# Nanobody substitutions against a Coprinopsis DUF6593 protein

The target is a DUF6593 domain-containing protein from the fungus Coprinopsis, and the sequence shown may be one domain of it. The binder is a 112-residue nanobody (VHH).

Target sequence: MADSSNSNLRYLILTPDNPCNTTITDQETGEKVYTVKTEHPDHSYTKVTRVSDGELIASWQWREIRSDLLTLGKAPPVSSSGWLRKSKIPFVHSVYFDDDQKREYTWKGNAPGETLELYTKGKKNPIAQFKKQFRYTDRKQTPPQEVNIPAKLTLDPRAFEIQDLVVISFLLLEKERRIRDASASLMADSLAVPDFNGDYGSGRQPRK

Starting nanobody: EVQLVESGGGLVQAGGSLRLSCVASGIIIEEDVIAWYRQPPGNERDWVATIVDEEIFYADSVKGRFTVSRDNAKNTLYLQMNSLEPEDTATYYCWDSDDNIWGQGTLVTVSS

In silico complex, binder last:
């Protein structure tokens, strides 16, 4: 991914840093671009709405055992794993998807401790990159100030061309990563400190 | 080790009917999102129908003529095709979207 000195980049800010419930804003203009809302009538459903025209560009029903039930636009529902395809090569954690023109894209960095980066054929550098929110104390201030760097998805011009699909694929994949990582953390930290919230991914589908 | 095997294709006159079968192994077909697709000669694969739990979705071009059903005891998905038209000529595939597995396809030819 080109650094911040590349004036052609777009920065999409997630507020809050929650791929299941957030408002995504263009950093440069301050305008809302997408709303992401998870609703719970009888199952957890995540809905992604494009703000410019109010269109529901994707939705997915959370499922416990199988991948989520994904609807892209007006397309028929599919399992999200049928669109976001995981590599079958051992130790390769790449996730692939196609755009409407059958061009393939690859998310890398799905492994624990890595950052999600999107690639396309013919480009060495990622066309999109996600960075989670983080906080630090600026001790050069008196008194010291807490600084919050918001969660940000950075897109180059190639990613702009398919921005909706980049955002949808990112949200699905990041949800999956956080649920997976949270479960691993709970198992690893069981003796240290109970960080229990009974509403852990309350969007999980009930067992049948 | 998921496998899908389609059958039931053949030559049929316009206005006729065929029933296609998709027999699954390595999965419980009731639990997965399964779809029928078709590929007309020389063309891209087109969506036909999808079954999710108890709901069935159809492409506009086949609504009212095609019906999907499932026999869970036989782990089999069916596509009943009625009022066939020459434009329905294609190789028909079933697809397990959860495992991203396609069957080998079964050819349907509709003559005028």
């Amino acid at each position: 991914m080109a650094d911040s000195s590349n004036s052609n980049l777009r920065y999409l800010i997630l507020t809050p840093d929650n791929p299941c419930n957030t408002t995504i804003t263009d950093q440069e203009t301050g305008e809302k671009v997408y709303t992401v809302k998870t609703e719970h009538p009888d199952h957890s459903y995540t809905k992604v709405t494009r703000v410019s025209d109010g269109e529901l560009i994707a939705s997915w029903q959370w499922r416990e055992i199988r991948s989520d039930l994904l609807t892209l636009g007006k397309a028929p529902p599919v399992s999200s794993s049928g669109w976001l395809r995981k590599s079958k090569i051992p130790f390769v954690h790449s996730v692939y998807f196609d755009d409407d023109q059958k061009r393939e894209y690859t998310w890398k960095g799905n492994a624990p401790g890595e950052t999600l980066e999107l690639y396309t054929k013919g480009k060495k550098n990622p066309i999109a990159q996600f960075k989670k929110q983080f906080r630090y104390t600026d001790r050069k201030q008196t008194p010291p100030q807490e600084v919050n760097i918001p969660a940000k998805l950075t897109l180059d011009p190639r990613a702009f061309e398919i921005q909706d699909l980049v955002v949808i694929s990112f949200l699905l994949l990041e949800k999956e990563r956080r649920i997976r990582d949270a479960s691993a953390s709970l198992m690893a930290d069981s003796l240290a400190v109970p960080d229990f919230n009974g509403d852990y991914g309350s969007g999980r589908q009930p067992r049948k | 080790e998921v496998q899908l095997v389609e059958s039931g294709g053949g030559l049929v006159q316009a206005g006729g009917s065929l029933r296609l079968s998709c027999v699954a192994s390595g999965i419980i077909i009731e639990e997965d999102v399964i779809a029928w697709y078709r590929q007309p000669p020389g063309n891209e694969r087109d969506w036909v129908a999808t079954i999710v739990d108890e709901e069935i979705f159809y492409a506009d071009s086949v609504k009212g003529r095609f019906t999907v059903s499932r026999d869970n005891a036989k782990n089999t998905l069916y596509l009943q095709m009625n009022s066939l038209e020459p434009e329905d000529t294609a190789t028909y595939y079933c697809w397990d979207s959860d495992d991203n597995i396609w069957g080998q396809g079964t050819l349907v030819t509709v003559s005028s």

The site on the target combines charged loop residues (Arg63, Arg66, Arg85), a nonpolar patch (Leu69, Pro76, Pro77, Val78), and Ser79, Ser81 and Gly82, which lead from a loop into a helix. Numbering is sequential along each chain, with no antibody scheme applied.

All structures and binding effects are computational predictions, with no experimental measurement behind them. Every substitution is in the binder, and each mutant is compared with the reference, the best design up to that point.

## 1. Trp95Leu

Trp95Leu, in CDR3, decreases predicted affinity. The tryptophan rests against target Val78 and Gly82, whereas the mutant cannot be placed with confidence. Leucine is nonpolar too, but may be too small to replace the broad indole ring.

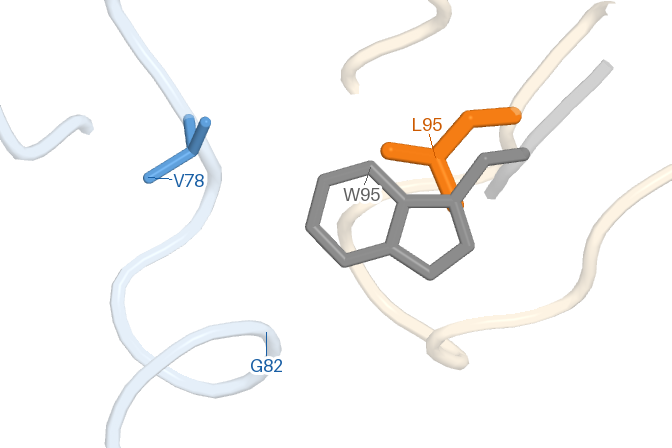
Trp95Leu beside target Val78 and Gly82, with the old side chain in gray, the new one in orange and target residues in blue. Throughout, dashed lines are the polar contacts of just the one model drawn; some don't hold up in repeat predictions, and the text doesn't count them.

## 2. Asp32His and Asp98Gln

The mutant combining Asp32His in CDR1 with Asp98Gln in CDR3 is inferior by the score. Asp32 forms a salt bridge with target Arg66, while Asp98 forms one with Arg63 and hydrogen-bonds to Ser79 and Ser81. The mutant's binding mode is uncertain. Removing two negative charges beside arginines is a plausible cause, though their effects cannot be separated.

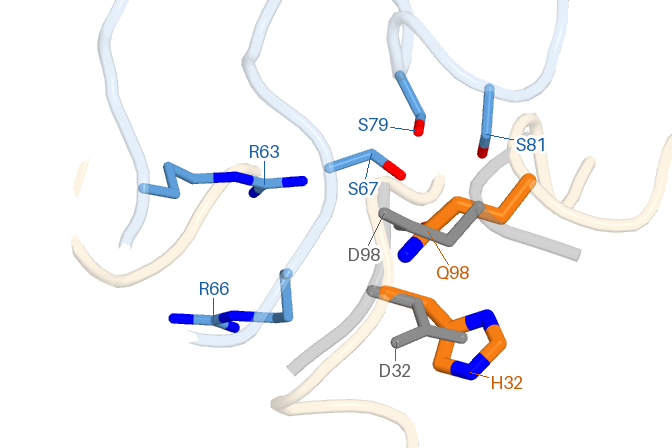
Asp32His and Asp98Gln with target Arg63, Arg66, Ser67, Ser79 and Ser81.

## 3. Glu31Leu

Predicted affinity decreases with Glu31Leu in CDR1. The glutamate only grazes target Arg63 and Arg66, yet the mutant has no reliable placement. Such marginal contact explains little, although attraction between the acid and the arginines may contribute.

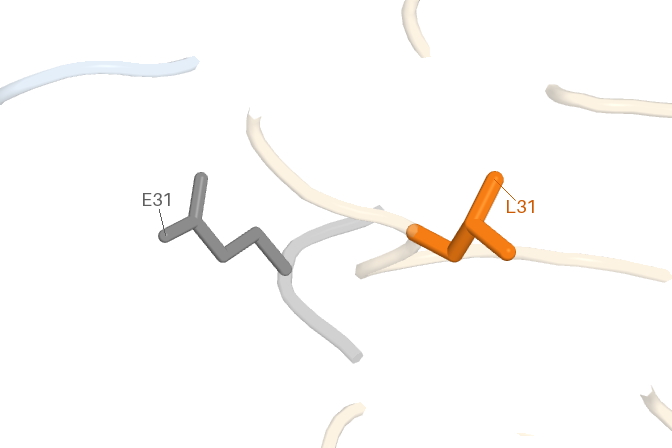
Glu31Leu laid onto the reference pose, with no target residue close enough to be drawn.

## 4. Val33His and Asn100Glu

Together, Val33His in CDR1 and Asn100Glu in CDR3 lower predicted affinity. Val33 sits against target Leu69, Val78 and Ser79, and Asn100 against Arg85. The new contacts are unresolved. A bulkier, polar histidine may fit poorly where valine sat, but either substitution could be responsible.

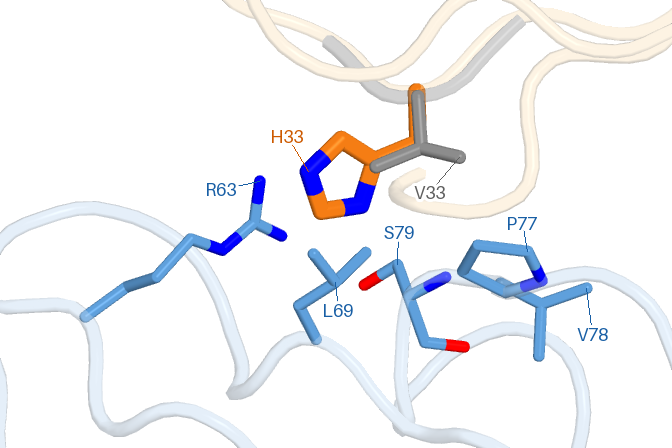
Val33His laid onto the reference pose, with target Arg63, Leu69, Pro77, Val78 and Ser79.

## 5. Ser97Glu

By the score, Ser97Glu in CDR3 is inferior to the reference. Ser97 hydrogen-bonds to the backbone of target Ser79, and its own backbone bonds to Ser81 and Gly82. No dependable arrangement emerges for the mutant. So close an approach of the two chains probably leaves little room for glutamate.

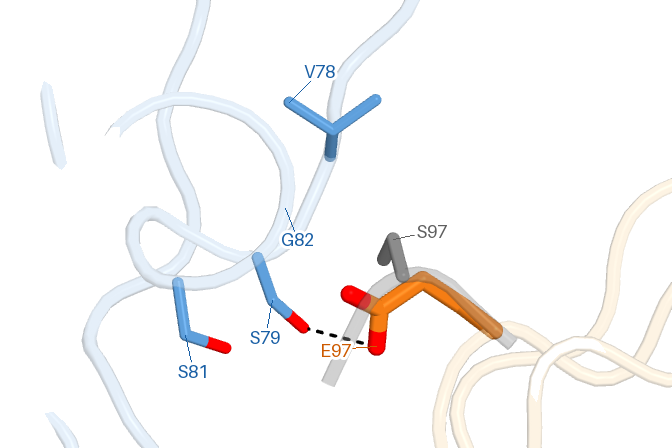
Ser97Glu with target Val78, Ser79, Ser81 and Gly82.

## 6. Asp98Pro

With Asp98Pro, predicted affinity decreases. The mutant's position on the target is unclear, but proline lacks both the carboxylate that pairs with target Arg63 and a backbone NH. It also constrains the loop, so the loss may reflect shape as well as chemistry.

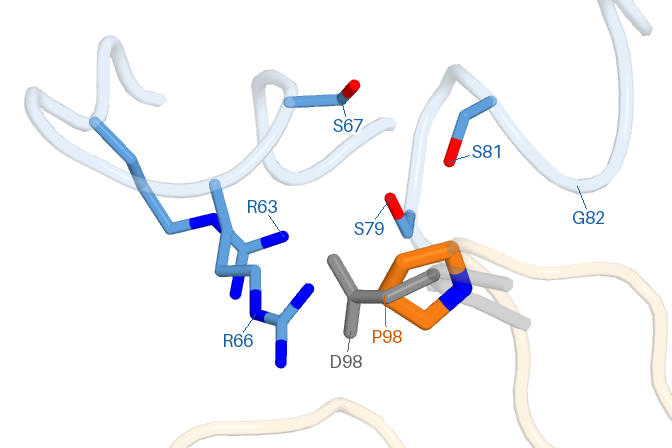
Asp98Pro laid onto the reference pose, with target Arg63, Arg66, Ser67, Ser79, Ser81 and Gly82.

## 7. Asp53Gln and Asp98Gln

Pairing Asp53Gln in CDR2 with Asp98Gln gives a mutant inferior by the score. Asp53 has no persistent contact with the target, and the mutant yields no trustworthy complex. Asp98Gln also appears in mutant 2, which makes loss of the salt bridge to target Arg63 the likelier cause, although this substitution is not tested alone.

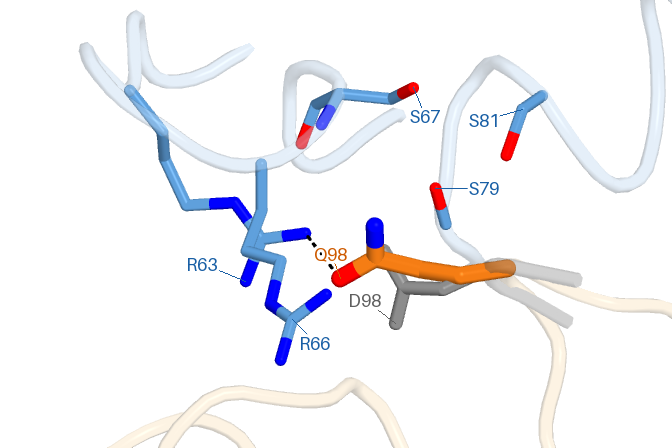
Asp98Gln with target Arg63, Arg66, Ser67, Ser79 and Ser81.

## 8. Ser97Arg

Ser97Arg decreases predicted affinity. Where serine bonds to the backbone of target Ser79, arginine has no well-defined placement. Since long side chains of either charge are disfavored here, size is a more likely explanation than charge.

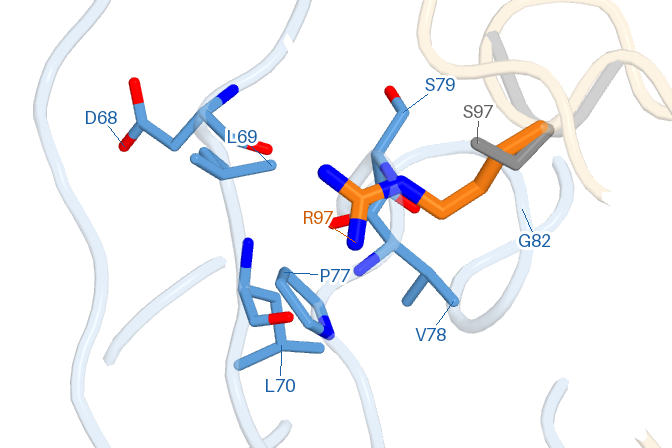
Ser97Arg laid onto the reference pose, with target Asp68, Leu69, Leu70, Pro77, Val78, Ser79 and Gly82.

## 9. Ser97Asn and Asp99Glu

The CDR3 double mutant Ser97Asn and Asp99Glu is inferior by the score. Asp99 forms a salt bridge with target Arg66, and glutamate keeps that charge, but the mutant's contacts cannot be assigned reliably. Crowding at position 97 would agree with mutants 5 and 8, though Asp99Glu may also contribute.

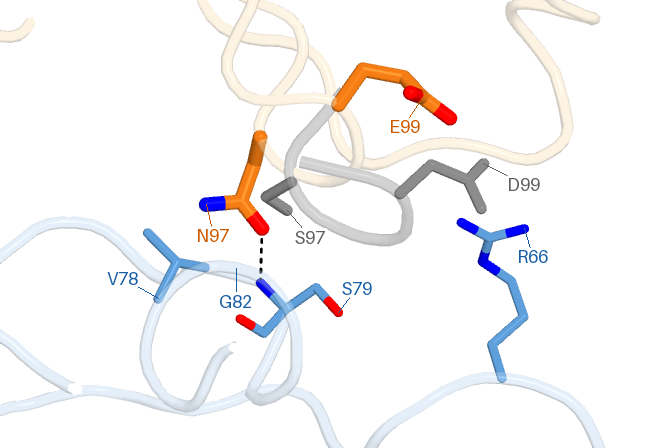
Ser97Asn and Asp99Glu with target Arg66, Val78, Ser79 and Gly82.

## 10. Phe57Trp

Phe57Trp, in CDR2, produces a large increase in predicted affinity. Both rings lie against target Pro77, so the partner is unchanged. Aromatic faces stack well on proline, and the wider indole probably covers more of this nonpolar surface. The mutant becomes the reference.

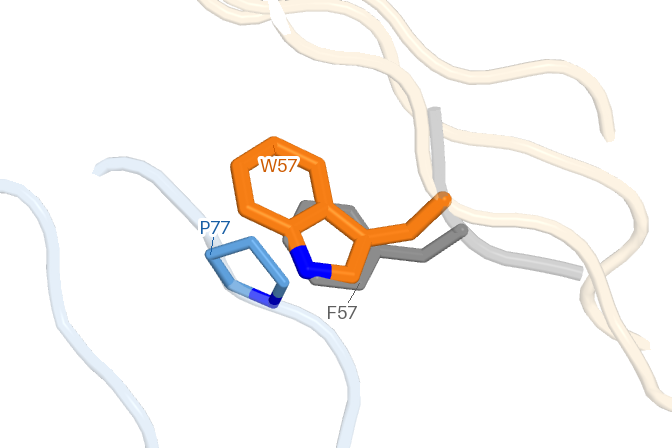
Phe57Trp beside target Pro77.

## 11. Glu55Gln

Predicted affinity increases with Glu55Gln in CDR2. The glutamate has no lasting contact with the target, while the glutamine just brushes target Gln61. A neutral amide may suit this edge of the site, but so faint a contact does not establish the cause. Gln55 joins Trp57 in the reference.

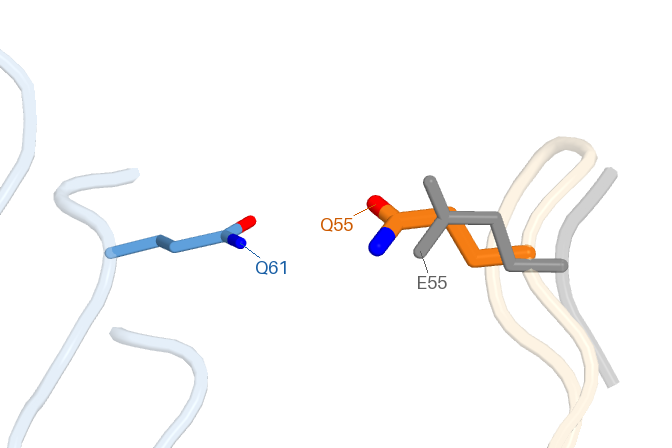
Glu55Gln beside target Gln61.

## 12. Asp32Met

Asp32Met is inferior by the score. Methionine still lies against target Arg66 but cannot form the salt bridge, and the hydrogen bond that the backbone of binder Glu31 makes to Arg63 in the reference is lost too. Nonpolar contact appears to be a poor replacement for charge pairing here.

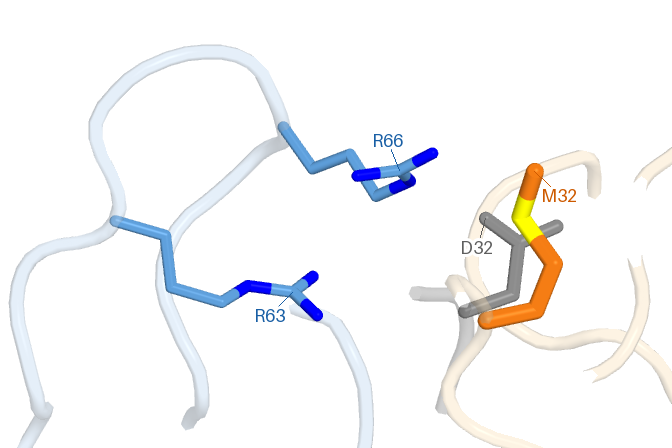
Asp32Met with target Arg63 and Arg66.

## 13. Trp57Leu and Trp95His

Combining Trp57Leu with Trp95His decreases predicted affinity. In the reference, Trp57 reaches target Leu69 as well as Pro77; leucine keeps only Pro77. His95 holds neither of the tryptophan's contacts with Val78 and Gly82.

The Asp98 salt bridge to target Arg63 and the Ser97 backbone bond to Gly82 also disappear. New contacts from binder Glu31, Trp47 and Val52 apparently do not compensate. Both smaller side chains plausibly loosen the fit, in unknown proportions.

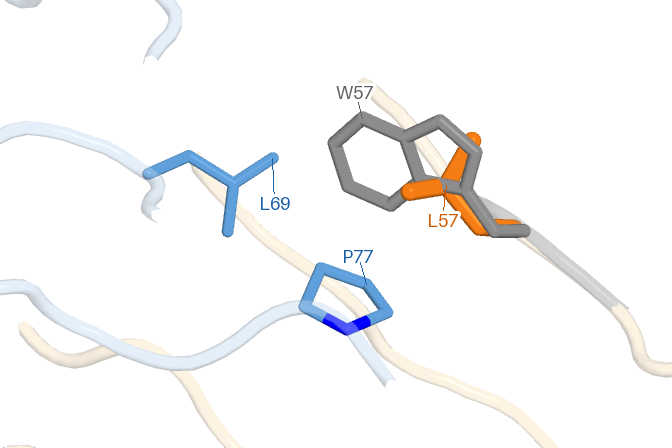
Trp57Leu with target Leu69 and Pro77, the reference binder laid onto the new pose.

## 14. Glu54Asp and Asp99Ile

The mutant carrying Glu54Asp in CDR2 and Asp99Ile in CDR3 is superior by the score. Position 54 has no stable target contact before or after, and Ile99 gives up the salt bridge to target Arg66 without finding another partner. The contacts do not explain the gain, and neither substitution can be credited alone. That bridge seems dispensable, perhaps because binder Asp32 still pairs with Arg66. Both substitutions enter the reference.

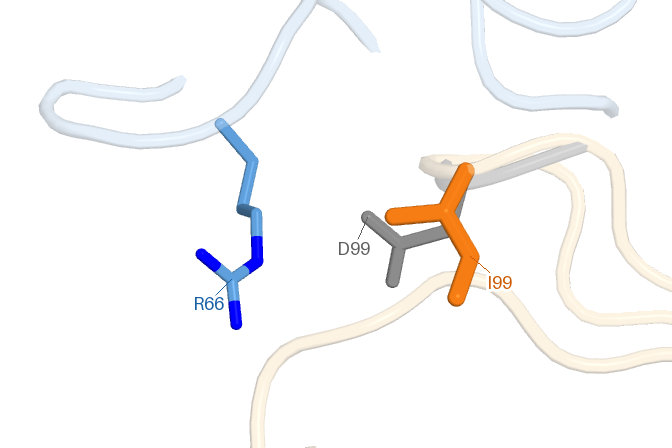
Asp99Ile beside target Arg66.

## 15. Asp32Gly

Predicted affinity decreases sharply with Asp32Gly. Glycine makes only glancing contact with target Arg66, and the salt bridge is gone. The backbone bond of binder Glu31 shifts from Arg63 to Arg66, and framework Glu44 gains a salt bridge to target Lys102. With Asp99 already replaced, Arg66 loses its remaining acidic partner, which may account for the size of the drop.

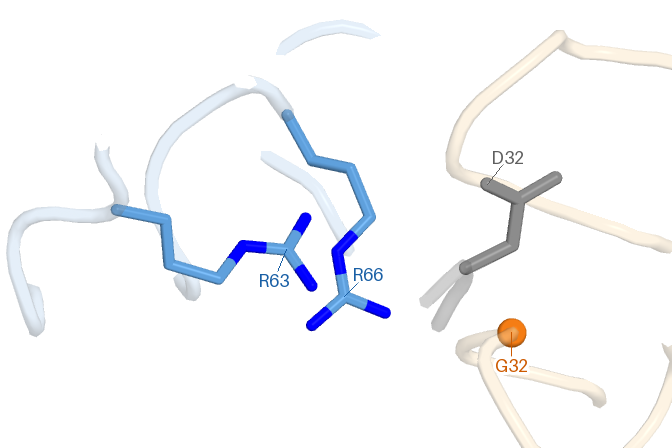
Asp32Gly with target Arg63 and Arg66.

## 16. Trp95Gln

Trp95Gln is far inferior by the score. Glutamine does not maintain the contacts with target Val78 and Gly82. Binder Thr50 gains contact with Pro77, and the Asp98 backbone bonds to Ser81, but these appear insufficient. Together with the leucine and histidine mutants, this suggests that position 95 needs a large aromatic surface.

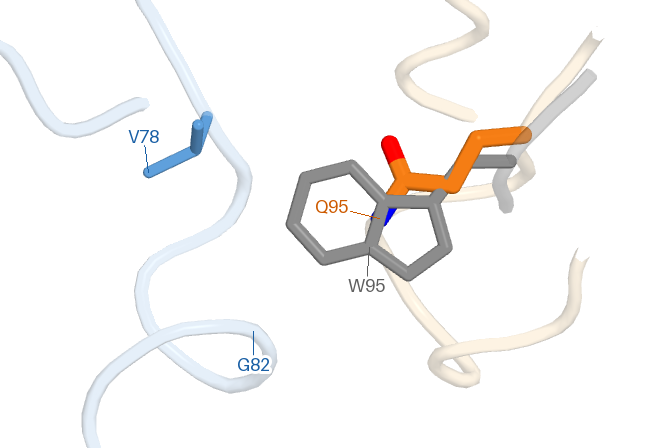
Trp95Gln with target Val78 and Gly82.

## Final design and requirements of the site

The best design is mutant 14, which carries Glu54Asp, Glu55Gln, Phe57Trp and Asp99Ile. Its predicted affinity is far higher than that of the starting nanobody, and its interface is modelled with confidence.

Final nanobody: EVQLVESGGGLVQAGGSLRLSCVASGIIIEEDVIAWYRQPPGNERDWVATIVDDQIWYADSVKGRFTVSRDNAKNTLYLQMNSLEPEDTATYYCWDSDINIWGQGTLVTVSS

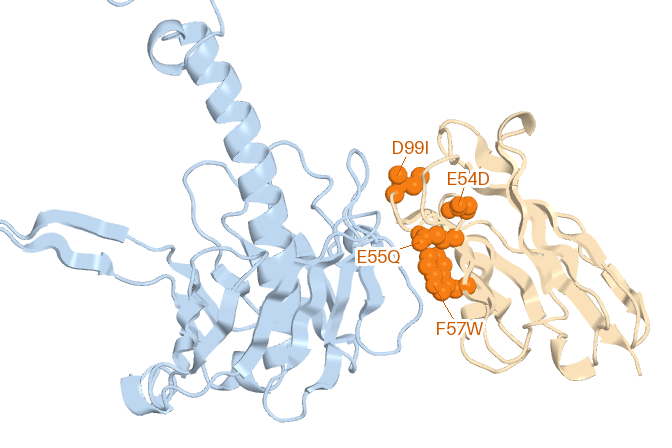
The final complex, with the target in pale blue, the binder in pale orange and side chains that differ from the start as orange spheres.

The predictions favor large aromatic side chains on the target's nonpolar patch: binder Trp57 against Leu69 and Pro77, and Trp95 against Val78 and Gly82. Binder Val33, Trp47 and Val52 complete this surface, although none is varied alone.

At the target's arginines, the predictions favor binder Asp32 for Arg66 and Asp98 for Arg63, with Glu31 alongside. Position 97 suits a small serine that can hydrogen-bond to the backbone of target Ser79. At the periphery, glutamine is preferred to glutamate at 55, and position 99 need not be acidic.

The changes to avoid, by these predictions, are shrinking either of the tryptophans at 57 and 95, enlarging Ser97, and removing the charge at 31, 32 or 98.